Tuning a nanobody against a TRAM domain protein

The starting design is a nanobody that sits with its CDR2 loop against a strand of the target, a TRAM domain-containing protein from Verrucomicrobiota, while CDR1 and CDR3 reach a neighbouring stretch. All structures and binding effects here are computed, not measured.

Target: MQRPKVDDQLTLLTDTGKAEALCAEVLDDPAVEDGIILKVLARGSFERGQQCWIEDEDGSKIGATVKGVEPKQTIDTEVTLSAVLPSE

Starting nanobody: QVQLVESGGGLVQAGGSLRLSCAASGSTSDIYVMGWYRQAPGKQREVVATSLSGLPPSYADSVKGRFTISRDNDKNTVDLQMNNLKPEDTADYYCRALKDVGPGSSADYWGQGTQVTVSS

The two are predicted to dock like this:
Amino acid sequence: MQRPKVDDQLTLLTDTGKAEALCAEVLDDPAVEDGIILKVLARGSFERGQQCWIEDEDGSKIGATVKGVEPKQTIDTEVTLSAVLPSE
Amino acid sequence: QVQLVESGGGLVQAGGSLRLSCAASGSTSDIYVMGWYRQAPGKQREVVATSLSGLPPSYADSVKGRFTISRDNDKNTVDLQMNNLKPEDTADYYCRALKDVGPGSSADYWGQGTQVTVSS
Repeated sequence: MQRPKVDDQLTLLTDTGKAEALCAEVLDDPAVEDGIILKVLARGSFERGQQCWIEDEDGSKIGATVKGVEPKQTIDTEVTLSAVLPSE
Repeated sequence: QVQLVESGGGLVQAGGSLRLSCAASGSTSDIYVMGWYRQAPGKQREVVATSLSGLPPSYADSVKGRFTISRDNDKNTVDLQMNNLKPEDTADYYCRALKDVGPGSSADYWGQGTQVTVSS
């Protein structure tokens, strides 16, 4: 999977189901080689420590861990994810 | 259509062990999550352990180090090995599966449950 960009449409595959997610922010994770931190807006229930797949529009997936969950005024939740991009 | 059948429940003394098994049948391709949930009398149903294909398993804090989920993709089964059982593990245990049915969509299936009773 290529590095996500702001405004990319992503899908989170979690143990509770699929959630559509809009990429709001992408940062490098300074603690992890090839690591990234994503903030996405998604609907659904999420918990810190939850593992998921992030799937792009091409169907490529990377593994991720939920690091933060911030409910918004609307039905959207801001979810902070950590992931490691593959070497390709 | 997916059918889930649990087995392995029963009565066991505290400190004992049980192994639960769940077999999936029917249209089982594209099942990407299998897991175990439980519901004790007077309590809400809670997650025990889940297996999302290709990722490490996830466990509730109350069972970490005691329970182990394992999955056999050839047999479409998911097992829960429960060790060092405690009376508070007494519950109905349910198998769950999620099937990928397209973009943004999954189908949810539940078994009928198997009772585990842990006595002291």

Numbering runs sequentially along each chain, with no antibody scheme. The binder's L52, S53, L55 and P56 line the target's Q51 to W53. Binder residues Y32, V33, T50 and L98 cover the target's L13, D15 and T16, and the binder's D100 and G102 hold the target's K18.

Does changing T to R at position 50 and L to H at position 98 help or hurt? The prediction is that it hurts, and the variant has no reliable pose. The binder's T50 had hydrogen-bonded to the target's D15, and L98 had rested on the target's T16. Arginine could complement an aspartate, but may be too long here.

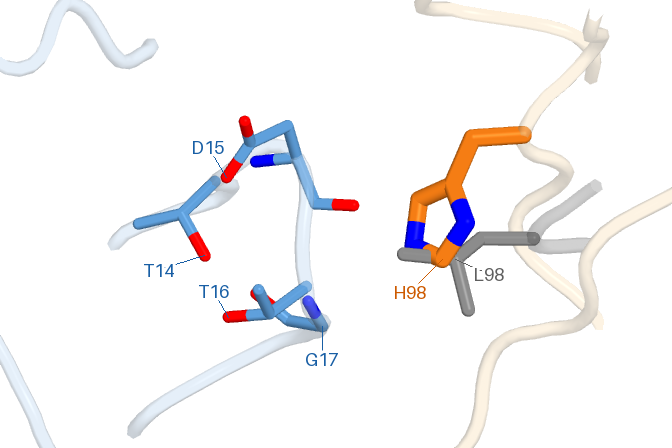
L to H at position 98 beside the target's T14 to G17, with the old side chain gray, the new one orange and target residues blue. These views use one predicted model apiece and draw its polar contacts as dashes; the text follows the consensus of the predictions, so the two can differ.

Does L to I at position 52 make the nanobody bind more tightly? Yes, binding is predicted to be tighter, and I52 is carried forward. Leucine lay against the target's T14, C52 and W53, whereas isoleucine lies against T14 and D15. Branching closer to the backbone may fit this spot better.

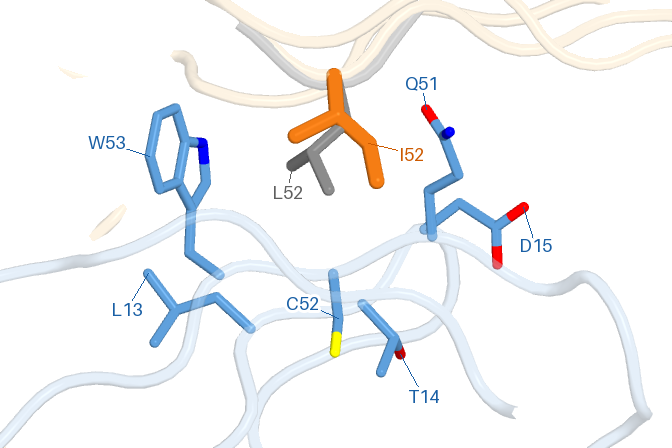
L to I at position 52, with the target's L13 to D15 and Q51 to W53.

Is the target held more firmly with V to Q at position 33, L to Y at 98 and G to Q at 102? No, far less firmly in the model, which cannot place the variant with confidence. The original residues met the target's D15, T16 and K18, respectively. All the replacements are larger, so crowding is plausible.

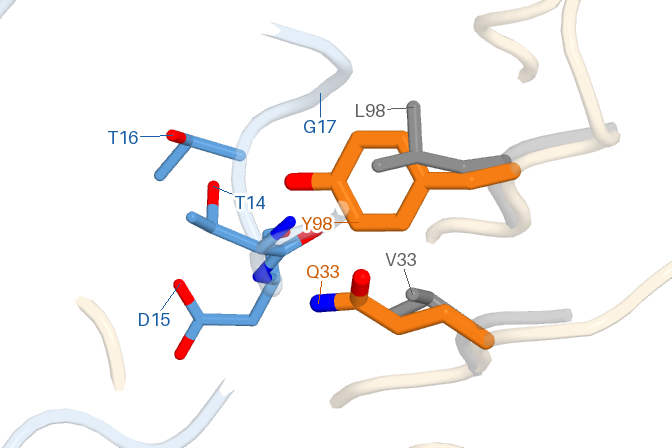
L to Y at 98 and V to Q at 33, laid onto the earlier pose, near the target's T14 to G17.

Would G to D at position 54 and S to G at 105 give a better binder? No, a far worse one is predicted, with no dependable pose. The binder's G54 only grazed the target's W53, and S105 made a backbone hydrogen bond to the target's K18. Either substitution could alter its loop's shape.

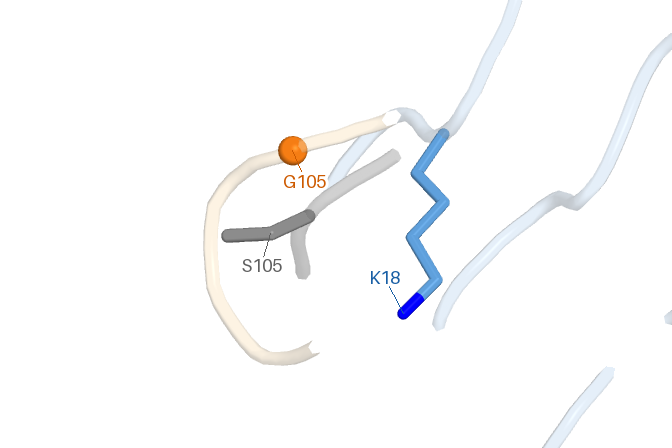
S to G at position 105, with the target's K18.

What is the effect of V to H at position 33, L to D at 55 and G to Y at 104? Predicted binding suffers badly, and the pose becomes uncertain. The binder's V33 touched the target's D15, while G104 brushed K18. L55 covered the target's Q51, C52 and W53, where a charged aspartate seems a poor substitute, though it cannot be blamed alone.

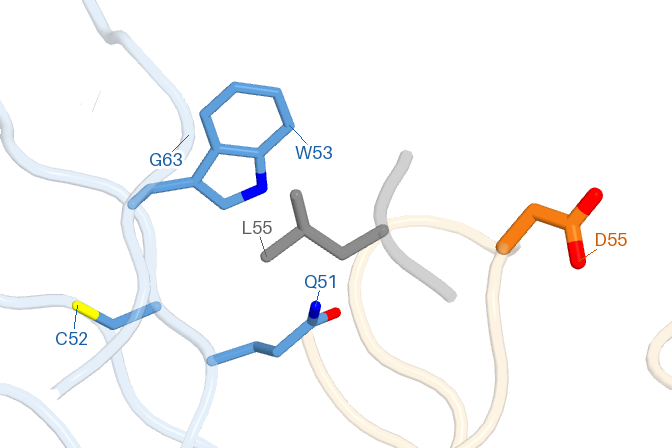
L to D at position 55, laid onto the earlier pose, with the target's Q51 to W53 and G63.

Does Y to D at position 32 tighten binding? No, the computed binding is weaker. Aspartate still touches the target's L13, but a charge is probably a poorer partner for leucine than an aromatic ring. The binder's S105 also loses its backbone hydrogen bond to the target's K18.

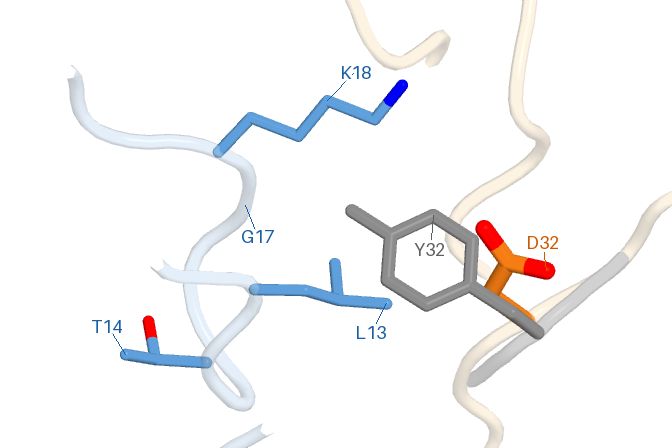
Y to D at position 32, with the target's L13, T14, G17 and K18.

Do D to K at position 100 and S to K at 106 leave the target more firmly bound? No, the expected hold is much looser, and no convincing pose emerges. The binder's D100 formed a salt bridge with the target's K18, and S106 lay at the edge of G17 and K18. Adding lysines there probably turns attraction into repulsion.

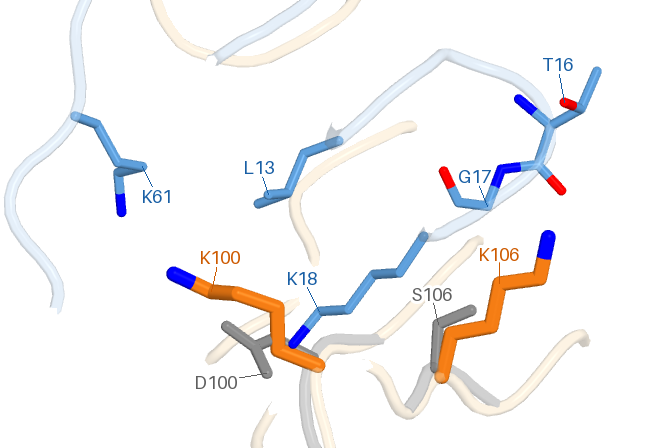
D to K at 100 and S to K at 106, laid onto the earlier pose, near the target's K18 and K61.

Would ordering L to V at position 55 with L to G at 98 get us a better nanobody? No, it is predicted to be much worse, with its placement unresolved. Both substitutions shrink leucines, one on the target's Q51 to W53 and the other on its T16, which may leave too little packing surface.

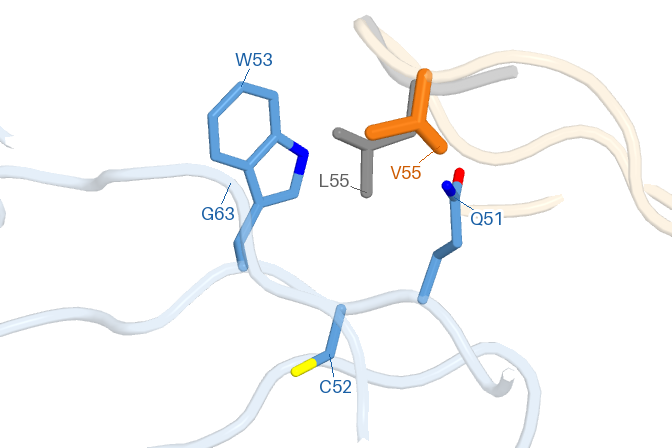
L to V at position 55, laid onto the earlier pose, with the target's Q51 to W53 and G63.

Do Y to I at position 32, S to I at 53 and S to R at 58 help or hurt? They help in the prediction, and all three are kept. The binder's I32 still meets the target's L13, and I53 preserves the backbone hydrogen bond to its W53. Where serine made no lasting contact, R58 forms salt bridges with the target's D15 and E47 and leans on Q50. The binder's R96 also engages the backbone of target D15 and T16, while L98 leaves T16. The charge pairing is an appealing explanation, but it is not tested alone.

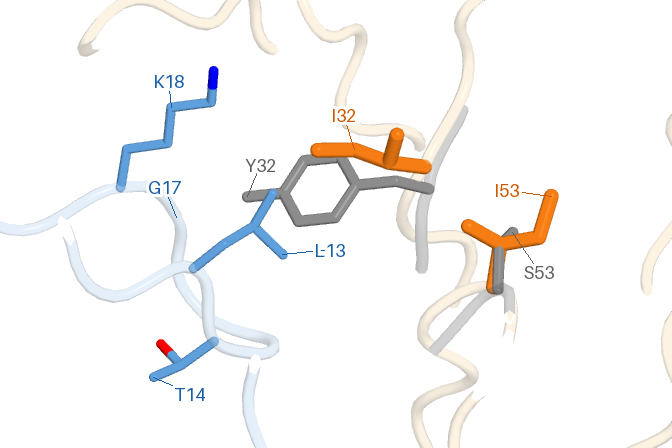
Y to I at 32 and S to I at 53, with the target's L13, T14, G17 and K18.

Is binding tighter with G to Y at position 54, P to S at 56 and R to L at 58? No, it is computed to be far weaker. The binder's Y54 now lies on the target's W53, and S56 hydrogen-bonds to Q51 where proline only packed. L58 touches the target's D15 and Q50 but cannot form salt bridges, a loss that may outweigh the new contacts.

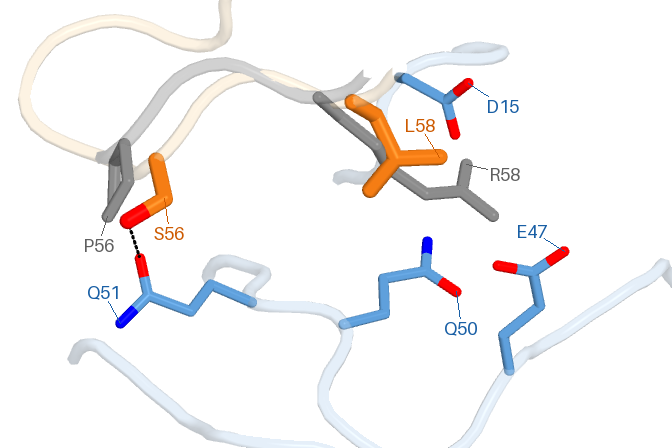
R to L at 58 and P to S at 56, with the target's D15, E47, Q50 and Q51.

Is the grip firmer with I to L at position 52, P to T at 56 and R to T at 58? No, the modelled grip is less firm. The binder's L52 trades the target's D15 for L13 and W53, and T56 makes a backbone hydrogen bond to Q51. T58 hardly reaches the target's D15. Giving up the salt bridges and undoing the earlier isoleucine gain could both contribute.

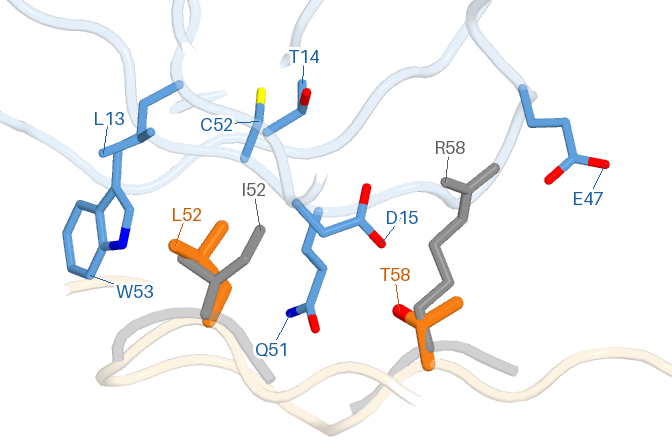
I to L at 52 and R to T at 58, near the target's L13 to D15, E47 and Q51 to W53.

Would R to H at position 96 and S to T at 106 make a better binder? No, an equivalent one is predicted, so neither is kept. H96 loses arginine's hydrogen bonds to the target's D15 and T16 backbone, while T106 rests on K18 as serine did. The binder's D100 loses a salt bridge to the target's K61 but escapes the like charge of E55, and I52 and R58 gain packing. These shifts may cancel.

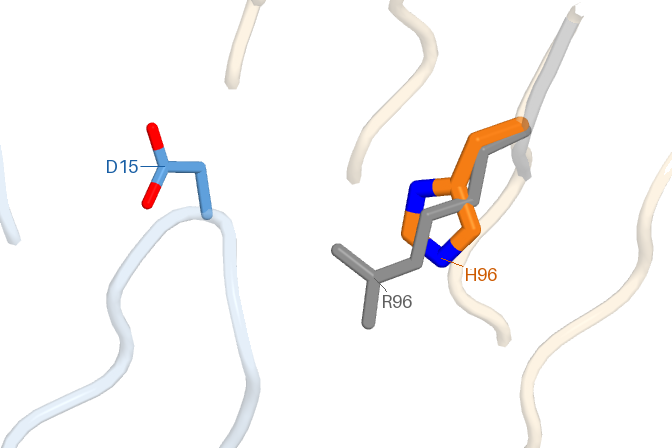
R to H at position 96 beside the target's D15, with the old binder laid onto the new pose.

How does binding respond to I to L at position 52, P to L at 103 and S to T at 106? It is predicted to weaken. The binder's L52 again moves off the target's D15, and L103 gives up proline's packing on the target's E57 and G59. T106 stays on the target's K18. The result is consistent with isoleucine being preferred at 52, though losing the proline may matter too.

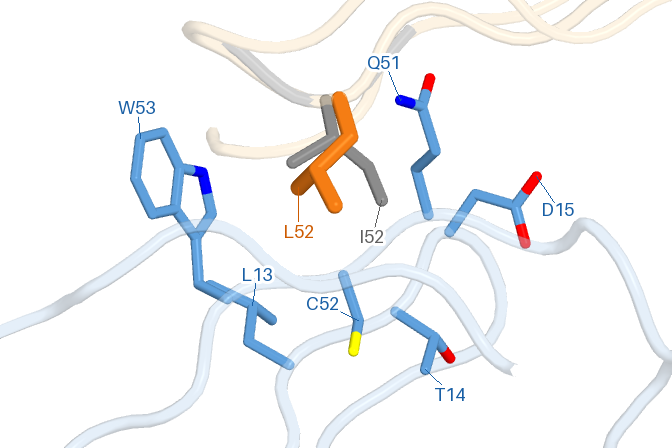
I to L at position 52, with the target's L13 to D15 and Q51 to W53.

Does a variant with I to L at position 32, G to W at 54 and G to W at 102 bind more tightly? No, its predicted binding is far weaker. The binder's L32 still touches the target's L13, W54 only skims W53, and W102 keeps the backbone hydrogen bond to K18. These nearly unchanged contacts do not explain the drop.

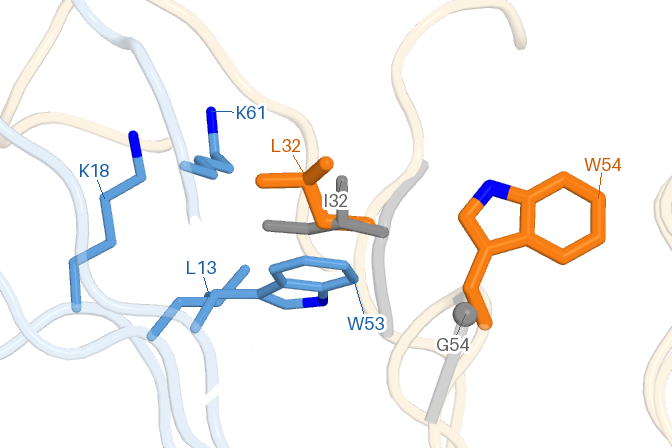
I to L at 32 and G to W at 54, with the target's L13, K18, W53 and K61.

Do R to H at position 96 and G to L at 104 secure the target more firmly? Yes, more firmly according to the model, and this becomes the best design so far. H96 again makes only glancing contact with the target's D15. Position 104 exchanges a backbone hydrogen bond to the target's E55 for leucine packing on E20, and the binder's I52 reaches the target's Q51 as P56 leaves it. Since H96 was also in a neutral variant, L104 is the likelier source of the gain, though it is never tried alone.

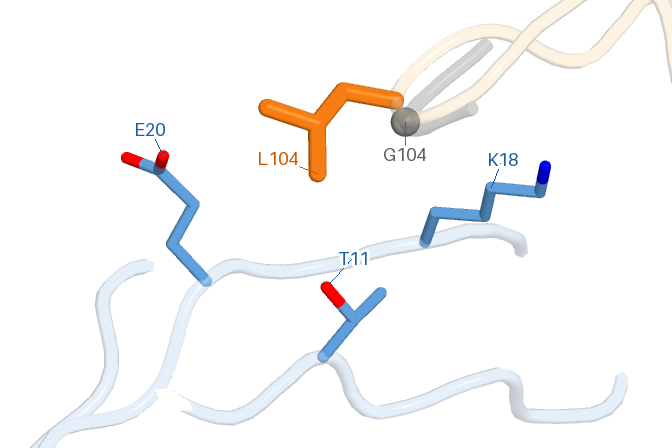
G to L at position 104 near the target's T11, K18 and E20, with the old binder laid onto the new pose.

Would I to A at position 52 and L to F at 55 be an improvement? No, the prediction is a far worse binder without a trustworthy pose. Alanine probably leaves a gap where isoleucine met the target's T14, D15 and Q51, and a rigid ring may not fit where leucine covered Q51 to W53.

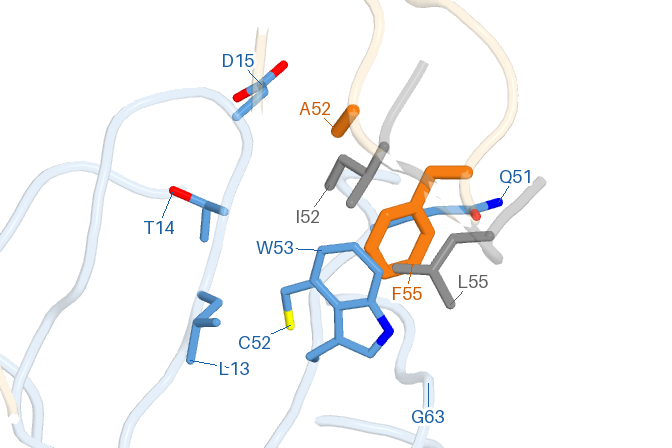
L to F at 55 and I to A at 52, with the target's L13 to D15, Q51 to W53 and G63.

Do I to H at position 52, L to F at 98 and L to S at 104 help or hurt? They hurt predicted binding severely, leaving the pose in doubt. Polar residues replace the binder's I52 and L104, which likely costs packing on both the target's T14 region and its E20. L98 only skirted the target's L13 to G17, where a ring may lack room.

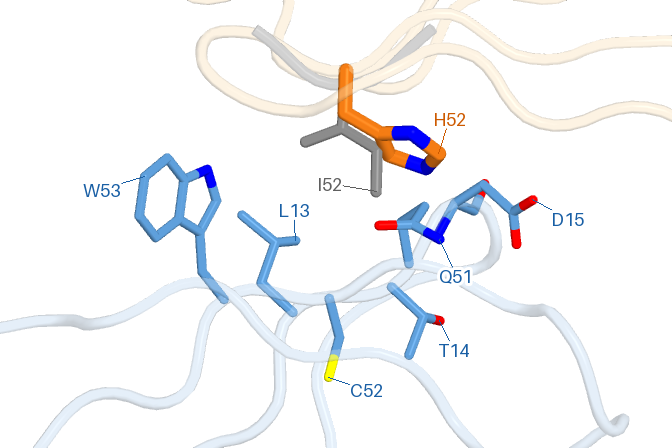
I to H at position 52, laid onto the earlier pose, with the target's L13 to D15 and Q51 to W53.

Do R to Q at position 58 and G to T at 102 give tighter binding? No, much weaker binding is expected, and the model finds no secure placement. Neutral glutamine cannot replace the salt bridges to the target's D15 and E47. Threonine may also strain the loop where the binder's G102 hydrogen-bonded to the target's K18.

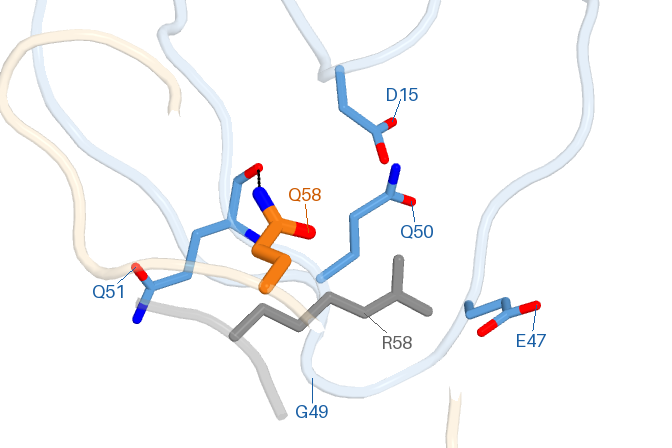
R to Q at position 58, with the target's D15, E47 and G49 to Q51.

The best design overall carries I32, I52, I53, R58, H96 and L104. It is predicted to bind far better than the start, with a confidently modelled interface.

Final nanobody: QVQLVESGGGLVQAGGSLRLSCAASGSTSDIIVMGWYRQAPGKQREVVATSIIGLPPRYADSVKGRFTISRDNDKNTVDLQMNNLKPEDTADYYCHALKDVGPLSSADYWGQGTQVTVSS

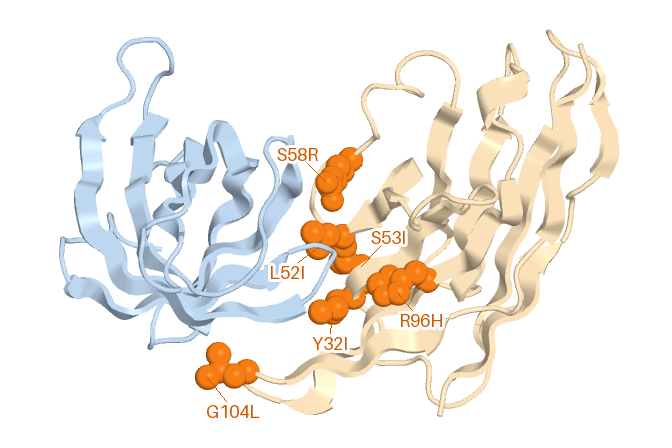
The final complex, with the target pale blue, the binder pale orange and side chains that differ from the start as orange spheres.

For this target, the predictions favor aliphatic packing flanked by complementary charges. On the binder, that means isoleucine at 52 against the target's T14, D15 and Q51, leucine at 55 over Q51 to W53, a hydrophobic residue at 32 on L13, and probably leucine at 104 on E20. They favor arginine at 58 for the target's D15 and E47, and aspartate at 100 for its K18. The binder's compact V33 and T50 sit against the target's D15, while positions 53 and 102 bond through their backbones to its W53 and K18.

The predictions argue against aspartate at binder position 32, removing the charge at 58, reversing it at 100, and replacing L55, L98 or the glycines at 54 and 102. Apart from the aspartate at 32, those warnings come from combined substitutions, so each position's share remains uncertain.